# A nanobody against a putative transcriptional regulator from Synechococcus

The target is a putative transcriptional regulator from Synechococcus.

Target sequence: MKLDDLVTFKMLRQKVGISQERLGELLGVTRQTVSEWENGKSMPTLNPVEMQRLCQILNCTLPELVEALENIKRIHRQ

Starting nanobody (VHH): QVQLVEYGGGSVQAGGYLRLSCVASGSTSNINLMGWYRQAPGKERELVASIIGDIILNYADSVKGRFTISRDNAKNTVYLQMNSLKPEDTAVYYCAARERGPYGPRYWGQGTQVTVSS

The two are predicted to dock like this:
């Protein structure tokens, strides 16, 4: 698998055209928390309702979200 | 295949209002993200407002408090209520939609002209 084919959490957010700040507002977390998810510094620890809402906002399925979050780990383990 | 058709454009005086609608037809089952963009002469196309399901994602700063995006999922229709219109709002307004997924295609309507005169 080529690294430049990997879809990341940041790419999912950018594809729907939403800022880190706005995503945070919709989820009840800070812009910094969203940034940490995107950089692989932390993993979302959302309850099931919040996780479903995140998937709705990012226009993706839960498997796609999980893959995107794991892909940043693969990139950073270089 | 998805087709988007915009309605409701026209000419108004500054301070007036218009309501745009965009009807999606075809294979719409995977369309969840919809929005409005605009392009003024000599400028790049810019996002005006976007909505996913019933969640409003964005408004451009220049339209906050004046424009409202809404959606009727039963009719596959997204609306843009434009109040307190200014000459700076003059542009071709485009409806856009995107399929679910990281690689889902984006669809555009043909555009509708909005002209706001002083």

All structures and outcomes described here are computed predictions, and none has been confirmed by experiment.

## The CDR loops around target Val16, Ile18 and Asn59

The first variant changes binder leucine 33 to valine in CDR1 and arginine 100 to asparagine in CDR3 (numbering is sequential along each chain). It scores below the starting design, which remains the running best. Originally Leu33 rests against target Val16 and Arg100 against target Asn59, but with both replaced the nanobody cannot be placed reliably. The shorter side chains may fail to reach their partners, although the loss cannot be assigned to either one.

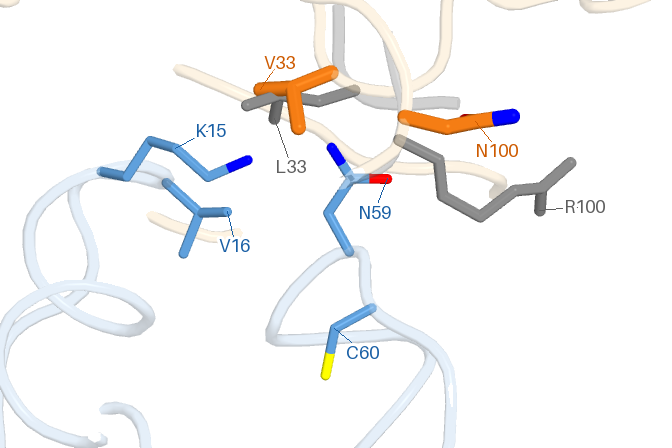
Leucine 33 to valine and arginine 100 to asparagine, with old side chains in gray, new ones in orange, and target Lys15, Val16, Asn59 and Cys60 in blue. Dashes in these pictures mark polar contacts in a single prediction; only those that persist from model to model count as bonds in the text.

Changing binder leucine 57 to glutamine, in CDR2, greatly reduces predicted binding. Leu57 lays its side chain on target Ile18 while its backbone forms a hydrogen bond with target Arg22. The glutamine variant has no dependable pose. Since glutamine offers the same backbone groups, the likely fault lies in the side chain: a flexible, polar amide is costly to strip of water and a poor partner for isoleucine.

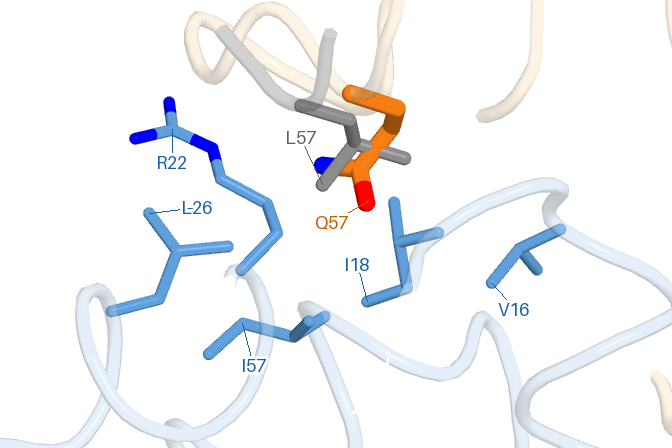
Leucine 57 to glutamine, beside target Val16, Ile18, Arg22, Leu26 and Ile57.

In CDR3, the replacement of proline 102 to alanine leaves predicted binding essentially unchanged. The proline touches target Val7 and Glu64, and its backbone bonds to target Lys15. Alanine keeps only the contact with Glu64, to which it now makes a backbone hydrogen bond, and binder Arg100 comes away from target Asn59. The ring therefore seems dispensable, perhaps because the loop finds a comparable arrangement without it. With nothing gained, Pro102 stays.

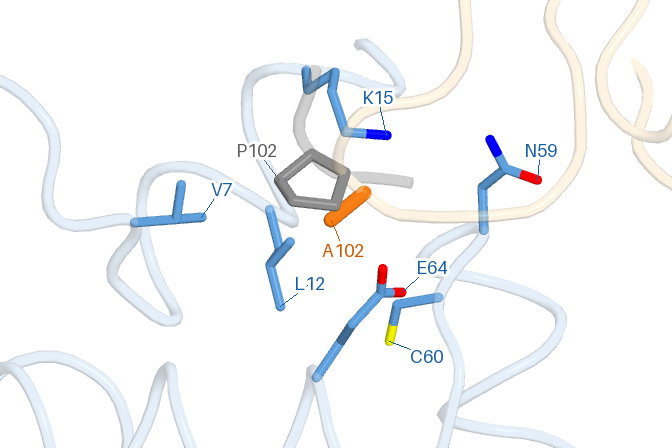
Proline 102 to alanine, among target residues including Val7, Lys15, Asn59 and Glu64.

## CDR2 and the target helices bearing Arg22 and Ile57

A variant combining leucine 33 to tyrosine in CDR1 with isoleucine 56 to tryptophan in CDR2 is strongly disfavored by the calculation. In the running best, Leu33 meets target Val16, and binder Ile56 makes a backbone hydrogen bond to target Arg22. No trustworthy complex emerges with the aromatic pair. Either ring could crowd the interface, and this variant cannot separate their effects.

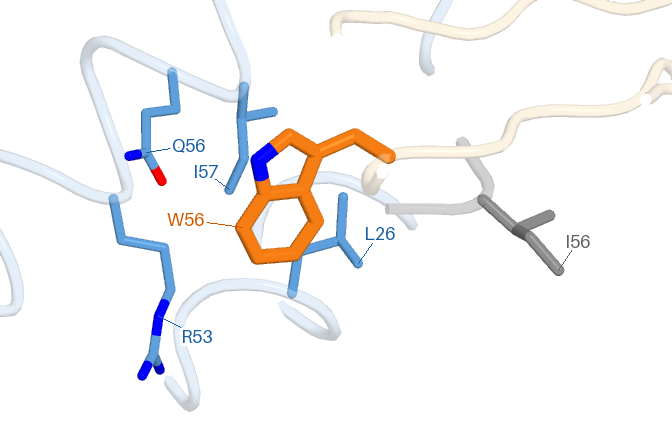
Isoleucine 56 to tryptophan, with target Leu26, Arg53, Gln56 and Ile57.

Made alone, the binder replacement isoleucine 56 to phenylalanine scores far below the running best. The pose is again uncertain, so the fate of the backbone bond to target Arg22 is unknown. Isoleucine branches at its beta carbon and favors an extended backbone, which may help present that bond, whereas an aromatic ring may need more room than is available. A position whose contact runs through the backbone can still be sensitive to its side chain.

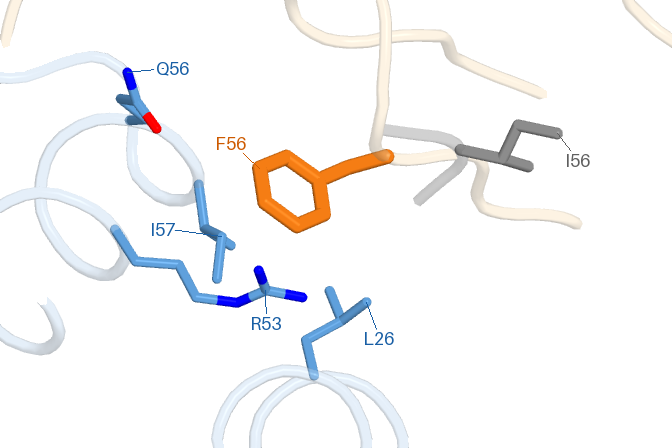
Isoleucine 56 to phenylalanine, with target Leu26, Arg53, Gln56 and Ile57.

Elsewhere in CDR2, changing isoleucine 52 to tyrosine sharply reduces predicted binding. Binder Ile52 fits against target Ile57 and Asn59, where a helix gives way to a loop, and with tyrosine the calculation finds no convincing placement. A plausible reading is that this site accommodates a compact aliphatic group much more readily than a long, rigid ring.

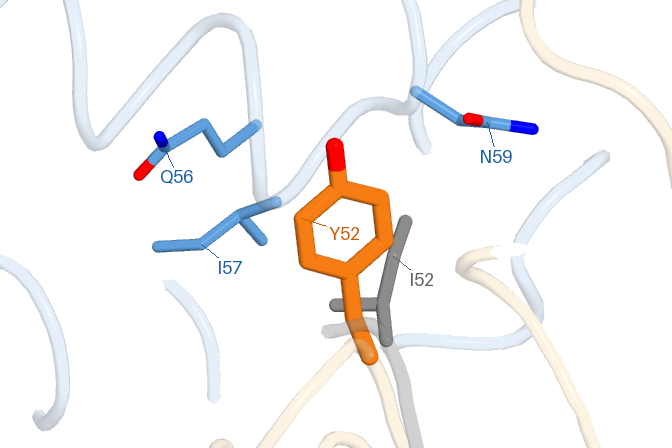
Isoleucine 52 to tyrosine, facing target Gln56, Ile57 and Asn59.

The next CDR2 variant, leucine 57 to tyrosine, scores about level with the running best. Tyrosine retains the backbone bond to target Arg22 but gives up leucine's contact with target Ile18. Around it the interface shifts: binder Leu33, Leu47 and Ile52 gain contacts with target Asn59, Gly17 and Val16, respectively. Meanwhile binder Ile52 leaves target Ile57, binder Ile55 leaves target Leu26, and binder Ile56 loses its bond to Arg22.

These gains and losses appear to cancel. The contrast with glutamine suggests that position 57 needs a substantial nonpolar surface, which tyrosine can supply in an adjusted pose. The starting design is still the running best.

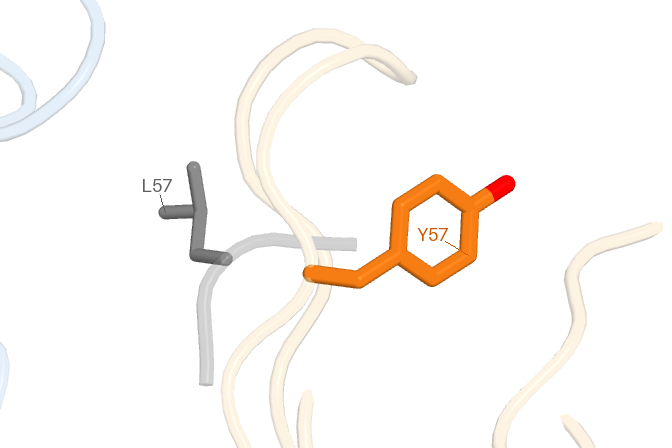
Leucine 57 to tyrosine, with the old binder laid onto the new pose and no target residue near enough to be drawn.

## Between target Lys15 and Asn59

Changing binder arginine 98 to leucine, in CDR3, improves predicted binding. Arg98 lies against target Lys15, bringing positive charges close together. Leucine keeps the contact without the charge, and its hydrocarbon surface suits the methylene stretch of a lysine. New hydrogen bonds also appear, from the backbone of binder Gly104 to Lys15 and from binder Arg106 to the Lys15 backbone, although binder Arg100 loses touch with target Asn59. Relief of repulsion probably lets the loop settle around the lysine. Leu98 is carried forward in the new running best.

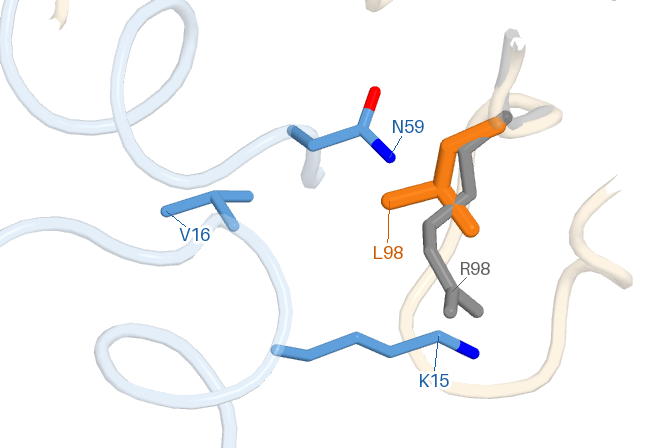
Arginine 98 to leucine, beside target Lys15, Val16 and Asn59.

On this background, the CDR3 replacement glycine 101 to threonine is disfavored by the calculation. Gly101 forms a backbone-to-backbone hydrogen bond with target Asn59. Threonine loses it and only grazes target Lys15, Asn59 and Glu64. Glycine can approach closely and adopt backbone angles that are difficult for a beta-branched residue, and either property may be needed for this bond. Gly101 is retained.

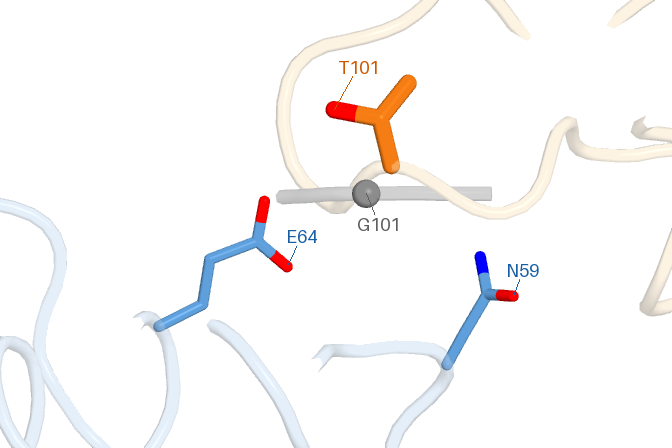
Glycine 101 to threonine, near target Asn59 and Glu64.

The variant that takes isoleucine 52 to valine, in CDR2, scores above the running best. Where isoleucine touches target Ile57 and Asn59, valine sits against target Gln56 and Ile57. CDR3 adjusts as well: the Leu98 backbone gains a hydrogen bond to target Asn59 and Arg100 reaches target Cys60, while Pro102 loses its backbone bond to target Lys15.

Valine preserves the branched, nonpolar character with one carbon fewer, which may allow a closer seating on the target. That reading agrees with the poor showing of tyrosine here. Val52 joins Leu98 in the running best.

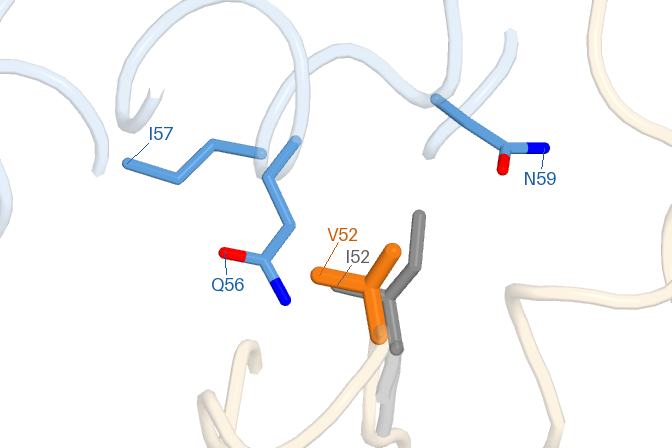
Isoleucine 52 to valine, facing target Gln56, Ile57 and Asn59.

## The target stretch from Val16 to Ile18

Together, leucine 33 to histidine in CDR1 and asparagine 58 to leucine in CDR2 make no appreciable difference to predicted binding. His33 lies on target Val16, as leucine does. Binder position 58 trades a hydrogen bond to the backbone of target Gly17 for nonpolar contact with target Ile18, and binder Pro102 recovers its backbone bond to target Lys15. The replacements could each be neutral or could offset one another, and neither is adopted.

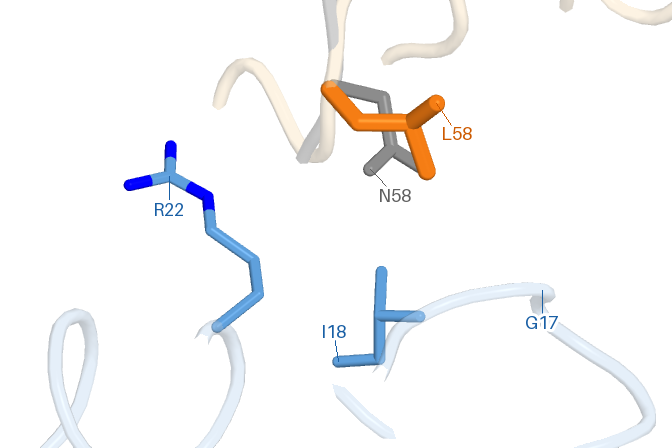
Asparagine 58 to leucine in the paired variant, with target Gly17, Ile18 and Arg22.

By itself, binder asparagine 58 to leucine also scores about the same as the running best. The same exchange of target Gly17 for Ile18 occurs, and the bond from binder Pro102 to target Lys15 returns again. A polar bond and a hydrophobic contact thus seem of similar worth here. Comparison with the preceding variant also implies that His33 is roughly neutral, at least alongside Leu58. The running best keeps Asn58.

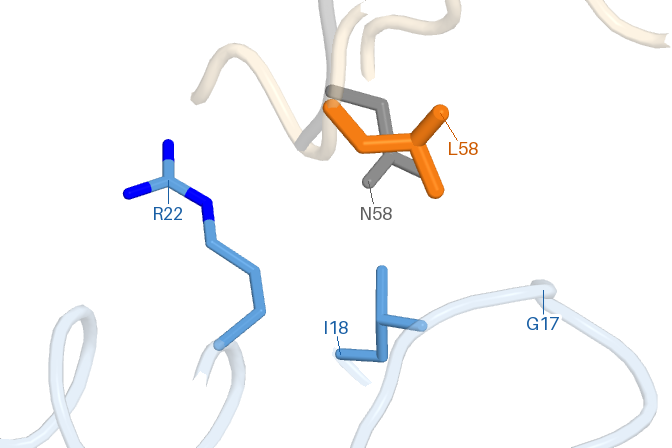
Asparagine 58 to leucine alone, with target Gly17, Ile18 and Arg22.

Changing binder leucine 33 to threonine, in CDR1, is heavily disfavored. Leucine rests on target Val16, whereas threonine merely brushes Val16 and Asn59. The disturbance spreads: binder Ile55 parts from target Arg53, Leu98 loses its backbone bond to target Asn59, and Arg100 leaves target Cys60. New backbone bonds from binder Gly101 and Pro102 to target Lys15 do not compensate.

Because histidine is tolerated, polarity alone is an unlikely cause, and insufficient reach fits better. The earlier variant containing the similarly short Val33 is consistent with this, though it carries another replacement too.

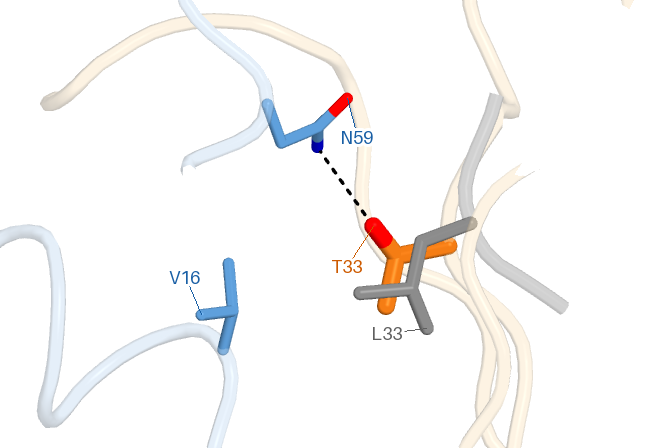
Leucine 33 to threonine, with target Val16 and Asn59.

## The target's Asn59 loop and its flanking helices

The CDR3 pair arginine 100 to glutamine and proline 105 to glycine is favored by the calculation. Arg100 touches target Cys60, while Gln100 lies along both Asn59 and Cys60. Binder position 105 makes no persistent contact with the target as either proline or glycine. The shorter, neutral glutamine may suit the target loop better, or glycine may ease the conformation of CDR3, but neither can be credited separately. Both pass into the running best.

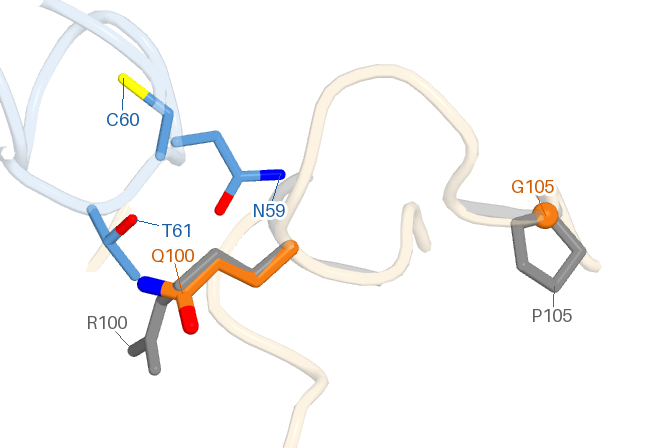
Arginine 100 to glutamine and proline 105 to glycine, with target Asn59, Cys60 and Thr61.

With the CDR2 replacement valine 52 to tyrosine, predicted binding is greatly reduced. In the current running best, Val52 contacts target Gln56, Ile57 and Asn59. Tyrosine keeps the polar neighbors but loses the hydrophobic Ile57, which binder Leu57 now touches. Tyrosine fares badly here on both backgrounds, strengthening the inference that its ring cannot seat where a small aliphatic group does.

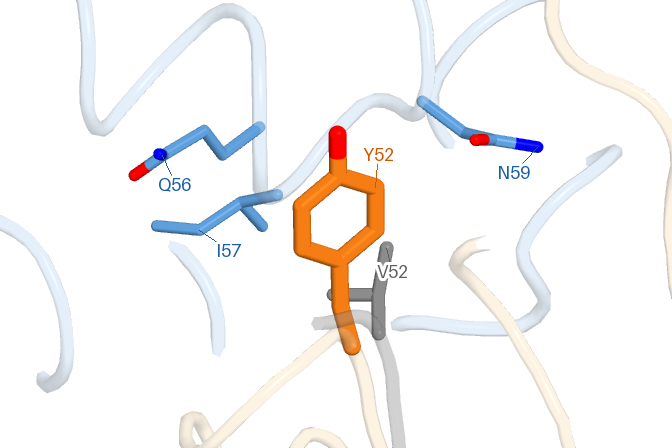
Valine 52 to tyrosine, facing target Gln56, Ile57 and Asn59.

A variant joining isoleucine 55 to tyrosine in CDR2 with proline 102 to lysine in CDR3 scores below the running best. Tyr55 preserves the contacts with target Leu26, Arg53 and Ile57 and adds a hydrogen bond to Arg53. Lys102 still touches target Val7 and Glu64, adding a backbone bond to Glu64 and a salt bridge with target Glu67.

Elsewhere, binder Leu57 gains contact with target Val16 but loses its backbone bond to target Arg22, and binder Tyr103 leaves target Val7. These losses, or the cost of desolvating polar groups, may outweigh the attractive new bonds. Which replacement is responsible is unresolved, and neither is kept.

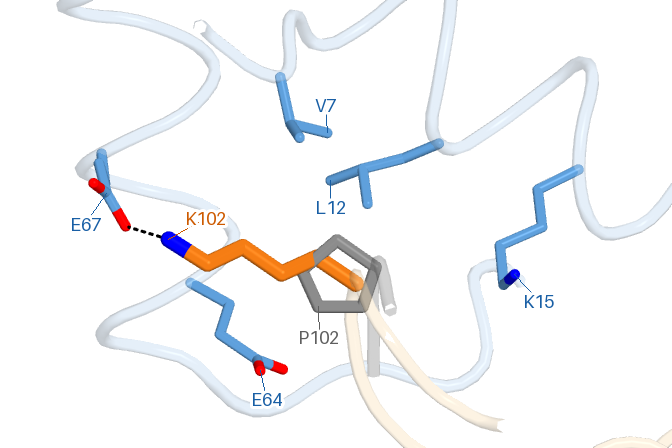
Proline 102 to lysine, with target Val7, Leu12, Lys15, Glu64 and Glu67.

## The interface as a whole

The best design overall carries isoleucine 52 to valine, arginine 98 to leucine, arginine 100 to glutamine and proline 105 to glycine. It scores far above the starting design, and its interface is predicted with confidence.

Final nanobody: QVQLVEYGGGSVQAGGYLRLSCVASGSTSNINLMGWYRQAPGKERELVASIVGDIILNYADSVKGRFTISRDNAKNTVYLQMNSLKPEDTAVYYCAALEQGPYGGRYWGQGTQVTVSS

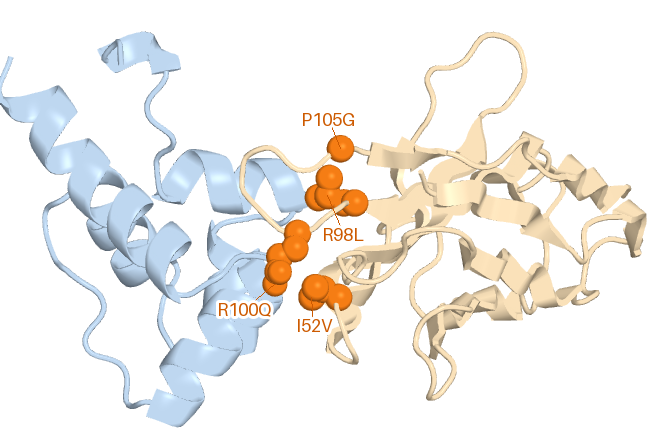
The whole final complex, with the target in pale blue, the binder in pale orange and the side chains that differ from the start as orange spheres.

The predictions favor a binder that meets this target's hydrophobic residues with aliphatic side chains of the appropriate length. Binder position 52 does best with a compact valine against target Ile57, which binder Ile55 also covers, along with target Leu26 and Arg53. Position 33 appears to need enough reach for target Val16, as leucine or histidine provides. Binder position 57 accepts leucine or tyrosine, while position 58 tolerates asparagine or leucine, and position 102 proline or alanine.

In CDR3, the calculation prefers an uncharged leucine at 98 beside target Lys15, where binder Gly104 and Arg106 add hydrogen bonds. It also favors Gln100 and Gly105 as a pair. Backbone hydrogen bonds support both sides of the modelled interface, from binder Ile56 and Leu57 to target Arg22, and from binder Glu99 and Gly101 to target Asn59.

On the binder, the predictions argue against a positive charge at 98, aromatic bulk at 52 or 56, a short side chain at 33, a polar amide at 57 and a branched residue in place of Gly101.